# Side-chain replacements in a nanobody against a CheX-like protein

A surface that mixes hydrophobic and charged groups asks a binder to cover the former without leaving the latter buried and unpaired. That was the problem at this site on a chemotaxis phosphatase CheX-like domain-containing protein from an Alphaproteobacteria bacterium, where methionine, isoleucine and phenylalanine lay near acidic side chains on helices and loops. All structures and outcomes here were computed, and are plausible predictions that no experiment has verified.

Target sequence: MKDINAARGRIADVVTMSVIETFNSMFGQDVSPGNRKPPVSPDNVVISCVKMLQGRSSLDFVFRFEMLLLLQAAGMIFTKEYIAQNPVHEDLACEIANIVCAKVKTYLNDEGYETEMGFPFVPKADEAKKLLHDQAVQMHFFYKDKDKKQGVGVAVNFTVV

Starting nanobody: QVQLVESGGGSVQAGGSLRLSCVASGDISNILAMGWFRQAPGKEREGVAALFRSGRLKYYADSVKGRFTVSLDNAKNTVYLQMNSLKPEDTALYYCAAARRIGRLVDNPEPYAYWGQGTQVTVSA

Here is the predicted structure of the unmutated complex.
Amino acid sequence: MKDINAARGRIADVVTMSVIETFNSMFGQDVSPGNRKPPVSPDNVVISCVKMLQGRSSLDFVFRFEMLLLLQAAGMIFTKEYIAQNPVHEDLACEIANIVCAKVKTYLNDEGYETEMGFPFVPKADEAKKLLHDQAVQMHFFYKDKDKKQGVGVAVNFTVV
Amino acid sequence: QVQLVESGGGSVQAGGSLRLSCVASGDISNILAMGWFRQAPGKEREGVAALFRSGRLKYYADSVKGRFTVSLDNAKNTVYLQMNSLKPEDTALYYCAAARRIGRLVDNPEPYAYWGQGTQVTVSA
């Protein structure tokens, strides 16, 4: 059984592949890794979390989505009228995190890490900071709209505890 | 390839209940969502319920809201449709379906790439 505590670089590569595959194959969106910071306003960011366990160790994920990205994805599934009456953005943030982390789990376990994945959740106030210890690995992904001037993005952070 | 096998159909009287199951097997890693559809004789196939892999996003057709519940057991790769307060108009062949891409998954069969063979539900007056 490979130790997740010794594998931050490998885990980062697997996360990158999983995010790109998720957005490309499931949403028809080409995303790229980048260094653009996500929006600073909490009103424009939706957070979802997943914990992945290996024995007594935990691989903790925090996803930060730009609201516009979630609204675009919801518009592919539901009518505008439905979305106006049924706020789906948190459940969709959890669903995307679940899909990405299921791919991460598949990649890691095919390599012998033997991880188990928890259910996605929306963190309470300050809970996301507790999941992101000082040594969190932070990655950013974005795609440009048709005008190529500005993209929408997601930040993915993970910590091995 | 993905295989979907439905079970749990049968005959009941109006007001009764049934629970349908759909077991997914094969290359299921890229399945985004699963749905239930039904087709009565002489009618077009219609969506009944849909659910995404986390179990948080669910959809129900207006005709079944409050009576049917969709749920997922990820450990068994099984989706359930609990049908309560059944009516004769619920009589149909019920299909399980799976989608790999996002699209109008709410009562639209087109995004669903994989389909089961169906299980018959018959509701007597």

Residues are numbered sequentially along each chain, not by an antibody scheme. Initially, the binder's CDR2 lay against target Asp91, Glu95 and their neighbours, while CDR3 reached target Ser25, Met26 and Met76 to Phe78. Each step made replacements in the parent sequence, the best binder design up to that point, and was compared with it.

## Step 1: Arg53 to Asn

Replacing Arg53 of CDR2 with Asn left predicted affinity about the same, and the parent was kept. Either residue hydrogen-bonded to target Glu95 through its backbone, suggesting that the side chain mattered little. The loss of a backbone bond between binder Ile102 and target Met26 carried no evident cost.

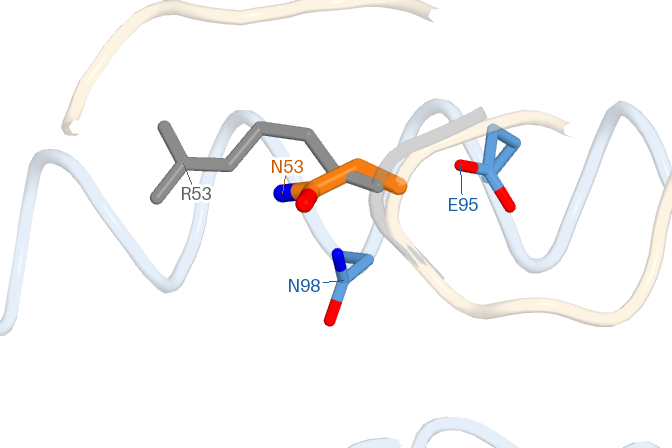
Arg53 to Asn near target Glu95 and Asn98, with the old side chain gray, the new one orange and target residues blue. Throughout, dashed lines are the polar contacts of just the one model drawn; the description keeps to bonds found in a majority of the models.

## Step 2: Arg56 to Phe

With Phe replacing Arg56 in CDR2, predicted affinity rose sharply, and this variant became the parent sequence. Arg had formed a salt bridge with target Asp91 and rested against Cys94. Phe lay against target Cys94, Glu95 and Pro120, and its backbone, like that of binder Leu57, now bonded to Glu95. Covering nonpolar surface with a ring may have been worth more than the ion pair, although contacts shifted elsewhere too: binder Phe52 reached target Met26 as Ile102 lost its hold there.

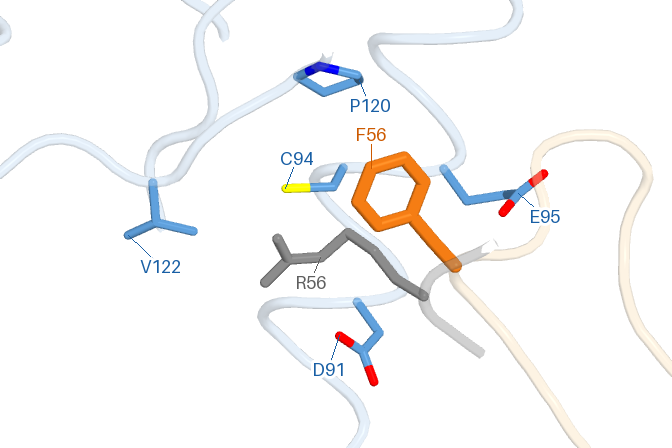
Arg56 to Phe, with target Asp91, Cys94, Glu95 and Pro120.

## Step 3: Ile102 to Val

Shortening Ile102 of CDR3 to Val gave a poorer predicted binder, which was discarded. Val preserved the backbone hydrogen bond to target Ser25 and the contact with Ile77, but binder Gly103 lost its own backbone bond to Ser25. So small a difference did not clearly explain the decline.

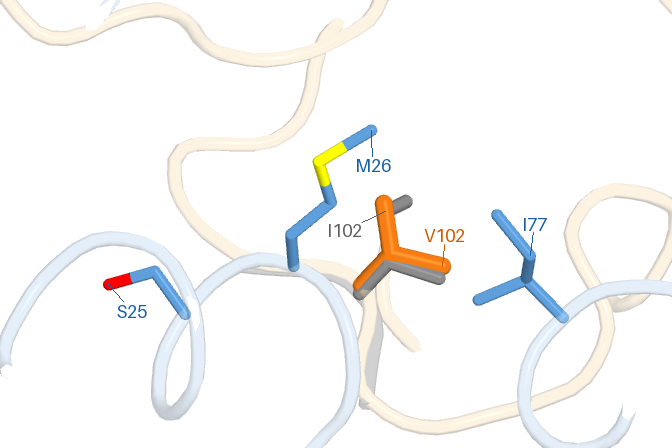
Ile102 to Val beside target Ser25, Met26 and Ile77.

## Step 4: Phe52 to Leu, Arg101 to Val, Leu105 to Lys

Leu52 in CDR2, combined with Val101 and Lys105 in CDR3, underperformed in silico and was not retained. Leu52 kept the ring's partners, target Met26, Ile77 and Glu95, whereas Val101 could not reproduce the arginine's hydrogen bond to target Asn24. Lys105 bonded to the backbone of target Gly75 but gave up leucine's backbone pairing with Met76 and contact with Thr79. A charge may have suited this nonpolar patch poorly, though no replacement could be blamed individually.

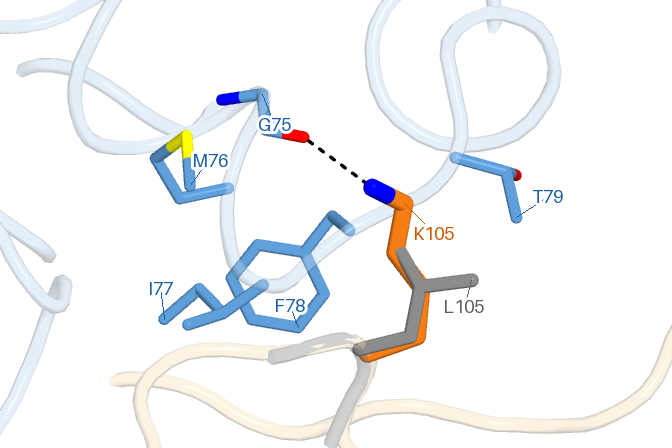
Leu105 to Lys against target Gly75 to Thr79.

## Step 5: Gly103 to Ile

The modelled interaction became much weaker when Gly103 of CDR3 was replaced by Ile, so Gly stayed. Glycine had paired its backbone with those of target Ser25 and Met26; isoleucine merely grazed them, along with Gly28 and Met76. A side chain probably prevented the close approach or backbone geometry that pairing required.

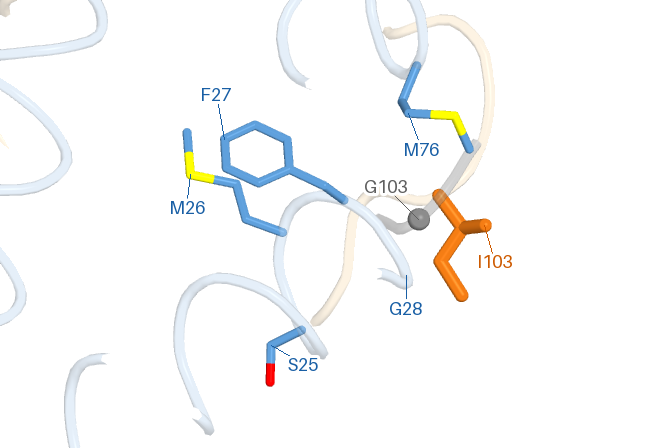
Gly103 to Ile near target Ser25 to Gly28 and Met76.

## Step 6: Ser54 to Thr

Ser54 to Thr, in CDR2, was predicted to be severely damaging and was rejected. Thr maintained serine's backbone and side-chain hydrogen bonds to target Glu95 and its contact with Asn98. Elsewhere, binder Leu57, Arg101 and Ile102 stopped packing against target Glu95, Ser25 and Ile77, respectively. The added methyl may have shifted this particular complex, but local contacts did not account for the size of the penalty.

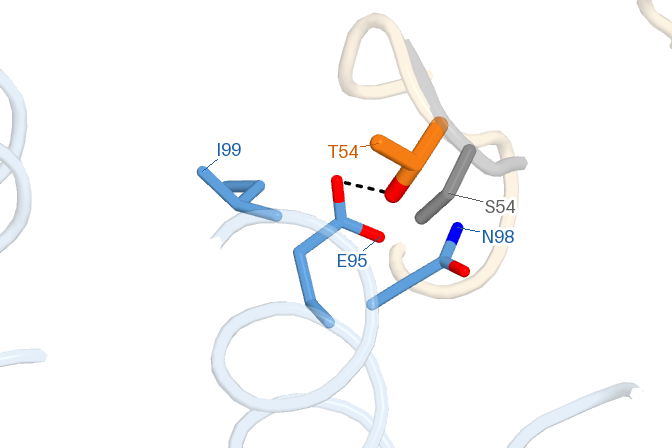
Ser54 to Thr with target Glu95, Asn98 and Ile99.

## Step 7: Tyr59 to Ser

Predicted affinity fell steeply on replacing Tyr59 of CDR2 with Ser, and the parent stood. Tyrosine had rested against target Phe78 and Tyr82, an aromatic surface that serine was presumably too small to cover. The variant could not be placed reliably on the target, so its own contacts remained unknown.

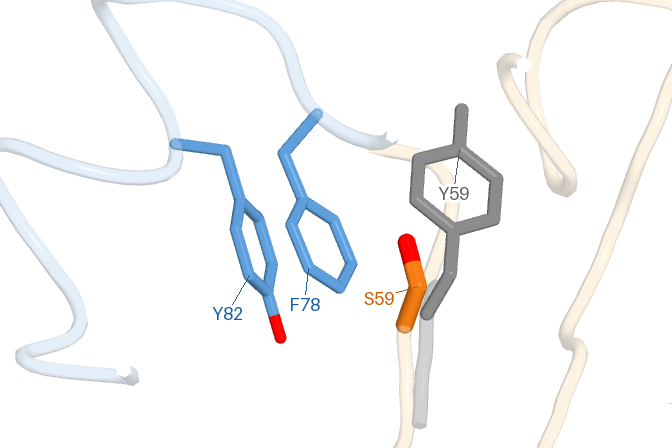
Tyr59 to Ser beside target Phe78 and Tyr82.

## Step 8: Arg101 to Glu

Reversing the charge of CDR3's Arg101 with Glu produced a far poorer predicted binder, also set aside. Arg had hydrogen-bonded to target Asn24 and leaned on Ser25, while Glu only brushed Ser25. Binder Gly103 also lost its backbone pairing with target Ser25 and Met26, suggesting that arginine's reach helped to seat the loop.

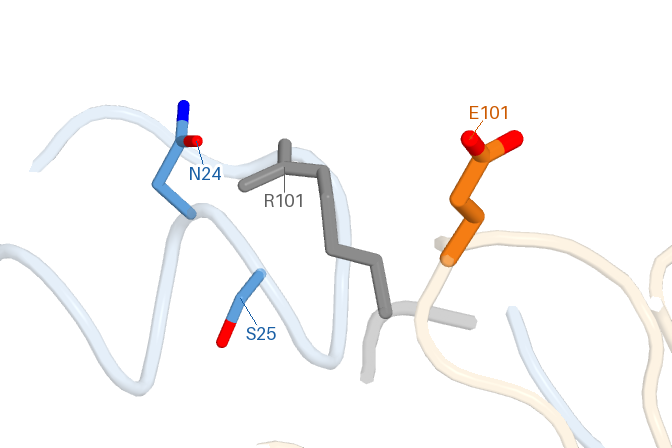
Arg101 to Glu near target Asn24 and Ser25.

## Step 9: Ser54 to Met, Lys58 to Ala, Val106 to Gly

Together, Met54 and Ala58 in CDR2 and Gly106 in CDR3 greatly weakened the modelled interaction and were dropped. Met54 reached target Ile99 but lacked the hydroxyl that had bonded to Glu95. Ala58 preserved lysine's backbone bond to target Tyr82. Gly106 lost valine's backbone pairing with target Ile77 and its packing against Phe78. The losses at either 54 or 106 could have been responsible.

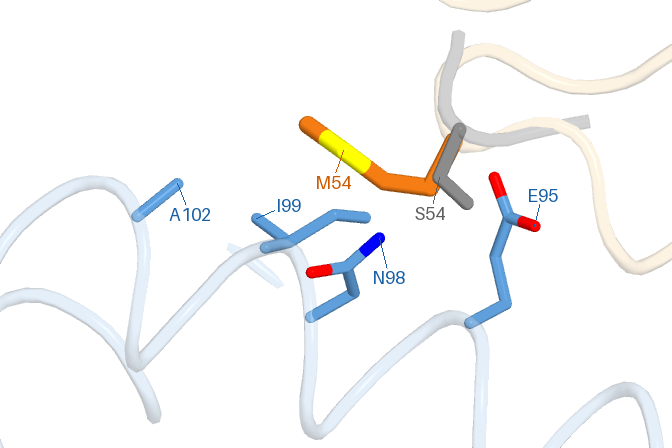
Ser54 to Met among target Glu95, Asn98, Ile99 and Ala102.

## Step 10: Leu32 to Ile, Ile102 to Val, Asn108 to Asp

Ile32 in CDR1, with Val102 and Asp108 in CDR3, outperformed the parent in silico, and all three entered the new parent sequence. Ile32 kept leucine's contact with target Met26 but not Ser25. Val102 retained the backbone bond to target Ser25 while leaving Ile77, and neither Asn108 nor Asp108 made a persistent contact. Elsewhere, binder Ser54 packed against target Glu95, and the backbone of framework residue Tyr60 bonded to target Tyr82.

The gain may have been indirect. Val102 alone had underperformed, so the accompanying replacements apparently offset or altered its effect, but their shares could not be separated.

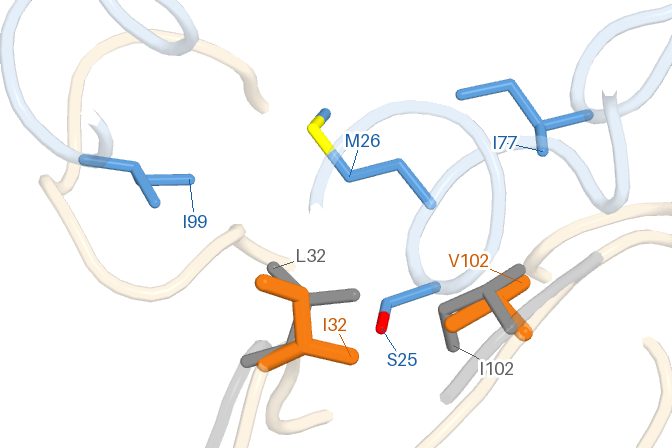
Leu32 to Ile and Ile102 to Val, with target Ser25, Met26, Ile77 and Ile99.

## Step 11: Phe52 to Leu, Arg104 to Lys, Leu105 to Phe

Introducing Leu52 in CDR2 with Lys104 and Phe105 in CDR3 lowered predicted affinity greatly, and none was kept. Lys104, like Arg, scarcely met the target. Leu52 and Phe105 each lost contact with target Ile77, and Phe105 also lacked leucine's backbone pairing with Met76. Hydrophobicity alone thus seemed insufficient around Ile77, where shape probably mattered too.

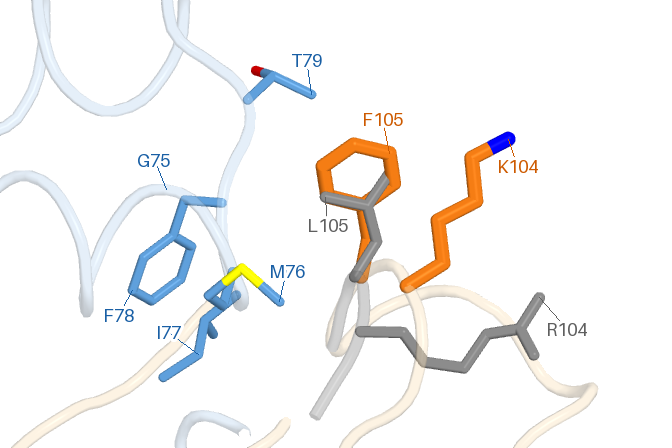
Leu105 to Phe and Arg104 to Lys along target Gly75 to Thr79.

## Step 12: Ile32 to Asn, Gly103 to Ser, Arg104 to Val

A variant carrying Asn32 in CDR1 and Ser103 and Val104 in CDR3 was a poorer predicted binder and went no further. Asn32 stayed against target Met26 and added a hydrogen bond to Ser25, while position 104 remained peripheral. Ser103 lost glycine's backbone pairing with target Met26. This echoed step 5 and was the likeliest cause, although it was not isolated.

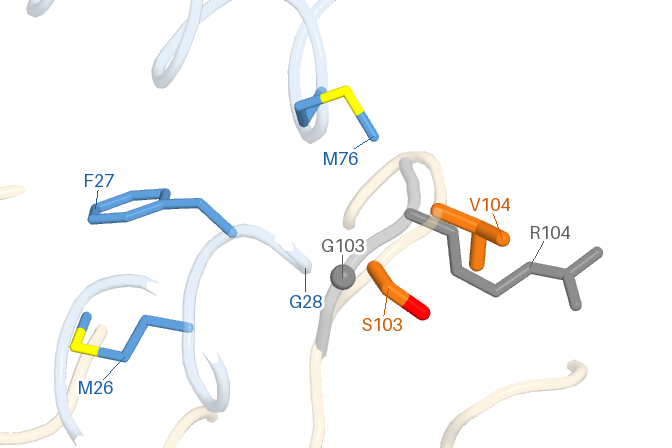
Gly103 to Ser and Arg104 to Val near target Met26, Phe27, Gly28 and Met76.

## Step 13: Ile32 to Pro

Proline in place of Ile32 in CDR1 made the modelled interaction far weaker, so Ile remained. The contact with target Met26 disappeared, and although binder Val102 moved onto that residue, binder Phe52, Leu57 and Arg101 each lost packing. Proline restricts the backbone and lacks an amide hydrogen, so it may have distorted CDR1 and disturbed the neighbouring loops.

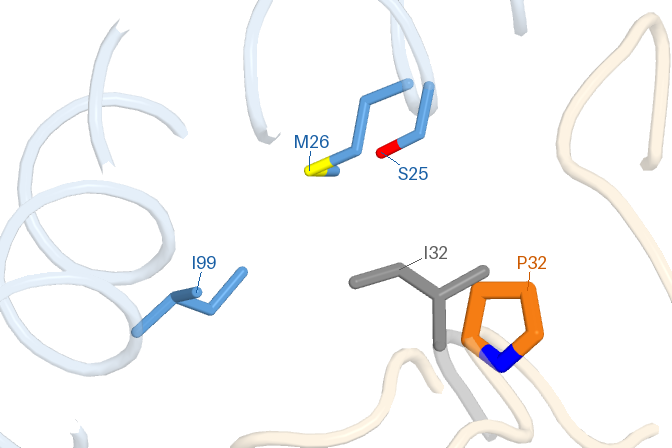
Ile32 to Pro with target Ser25, Met26 and Ile99.

## Step 14: Ser54 to Thr, Phe56 to Arg, Arg104 to Gly

Thr54 and Arg56 in CDR2, with Gly104 in CDR3, were predicted to be tolerated, roughly matching the parent without displacing it. Thr54 still hydrogen-bonded to target Glu95, though not to Asn98 as Ser now did. Arg56 restored the salt bridge with target Asp91 but gave up the ring's contacts with Glu95, Asn98 and Pro120. Position 104 still hardly touched the target.

Binder Ile32 gained contact with target Ile99, and binder Arg101 with target Asn24, perhaps in compensation. The large effects of steps 2 and 6 therefore appeared to depend on the surrounding sequence.

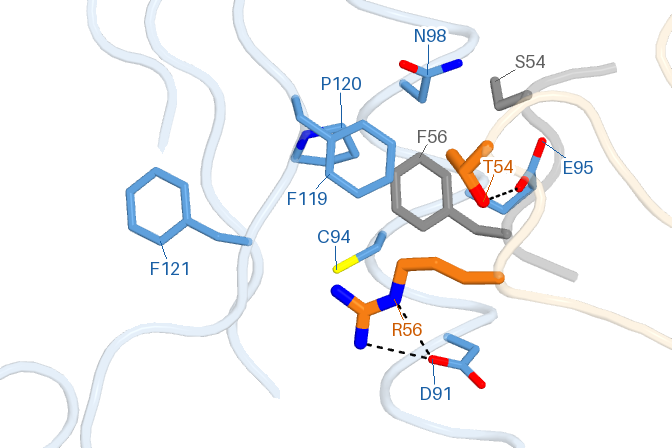
Phe56 to Arg and Ser54 to Thr, with target Asp91, Cys94, Glu95, Asn98 and Pro120.

## Step 15: Leu57 to Arg, Arg104 to Tyr, Leu105 to Phe

The combination of Arg57 in CDR2 with Tyr104 and Phe105 in CDR3 underperformed badly in silico and was discarded. No trustworthy binding arrangement emerged, leaving only the parent's contacts as a guide. Leu57 had nestled among target Phe78, Val88 and Leu92, where burying a charge would probably be costly. Leu105 had lain along target Ile77 to Thr79, and Phe105 had also featured in the decline at step 11. Arg104 had offered little contact to lose.

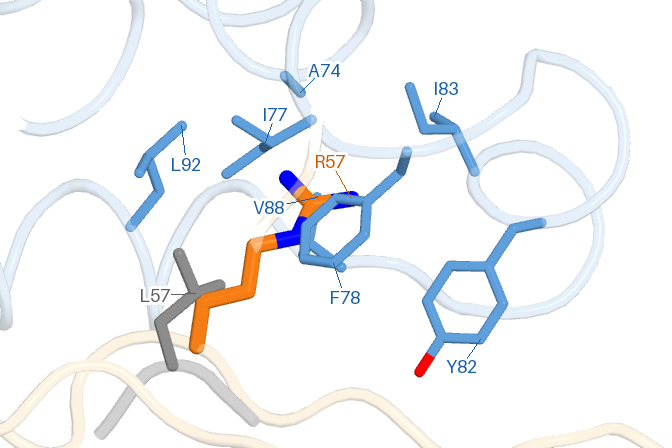
Leu57 to Arg, laid onto the parent's pose, among target Ile77, Phe78, Tyr82, Val88 and Leu92.

## Step 16: Gly103 to Leu

Predicted affinity fell when Leu replaced Gly103 in CDR3, and glycine was retained. The backbone pairing with target Met26 gave way to glancing contact with Asn24 and Gly28, although binder Val102 reached target Ile77. Ile, Ser and Leu had all broken this pairing, which pointed to a need for glycine itself.

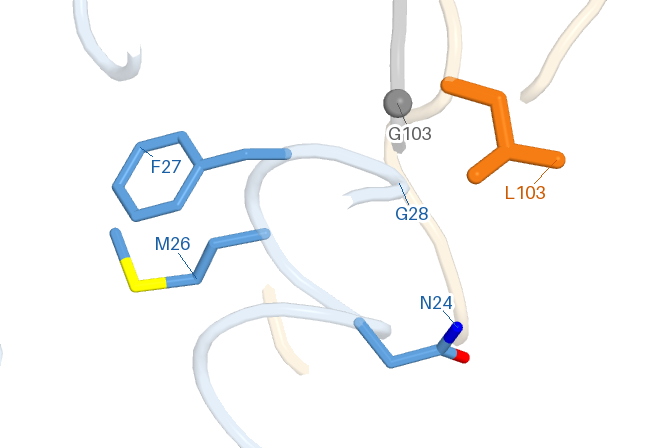
Gly103 to Leu near target Asn24, Met26, Phe27 and Gly28.

## Step 17: Phe56 to Arg, Arg100 to Glu, Arg104 to Gly

With Arg56 in CDR2 and Glu100 and Gly104 in CDR3, the modelled interaction was essentially unchanged, and the parent was kept. Arg56 again traded the ring's broader packing for the salt bridge to target Asp91. Positions 100 and 104 only skimmed the target before and after, which probably explained their tolerance. As in step 14, binder Ile32 and Arg101 gained packing on target Ile99 and Asn24, respectively.

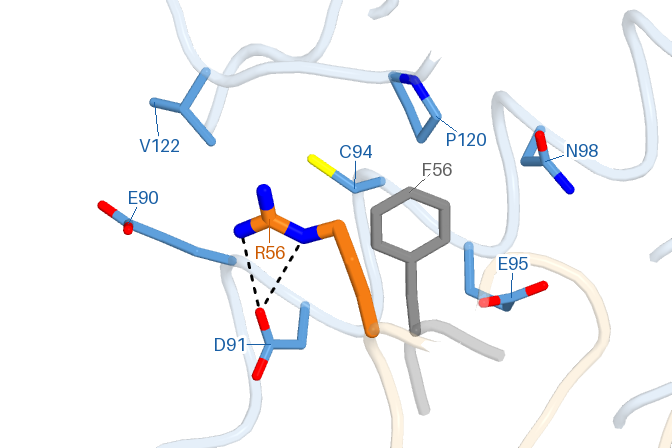
Phe56 to Arg with target Asp91, Cys94, Glu95, Asn98 and Pro120.

## The resulting design and the preferences of the site

The best design overall came from step 10 and carried Leu32 to Ile, Arg56 to Phe, Ile102 to Val and Asn108 to Asp. It was a far better predicted binder than the starting nanobody, with a confidently modelled interface.

Final sequence: QVQLVESGGGSVQAGGSLRLSCVASGDISNIIAMGWFRQAPGKEREGVAALFRSGFLKYYADSVKGRFTVSLDNAKNTVYLQMNSLKPEDTALYYCAAARRVGRLVDDPEPYAYWGQGTQVTVSA

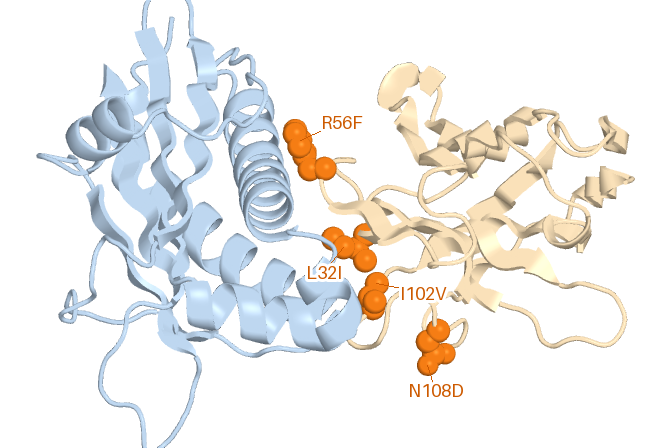
The final complex, with the target pale blue, the binder pale orange and side chains that differ from the start as orange spheres.

In CDR2, the predictions favored a backbone that hydrogen-bonded to target Glu95, supported by the small hydroxyl side chain of Ser54. They favored hydrophobic groups around it: binder Phe52 on target Met26 and Ile77, Leu57 among target Phe78, Val88 and Leu92, and aromatic Tyr59 on target Phe78 and Tyr82. Binder Phe56 suited target Cys94 and Pro120, although Arg was comparable in later combinations that included Gly104.

In CDR3, they favored backbone pairing, with binder Val102 and Gly103 along target Ser25 and Met26, and aliphatic Leu105 and Val106 along target Met76 to Phe78. Long, basic Arg101 was preferred beside target Ser25, as was aliphatic Ile32 of CDR1 against target Met26. Binder positions 53, 100 and 104 appeared permissive.

The clearest things to avoid in the binder were a side chain at 103, proline at 32, an acid at 101 and loss of the ring at 59. Enlarging Ser54 was risky but depended on context, and the evidence against Leu52, Arg57, Lys105, Phe105 and Gly106 came only from combined replacements.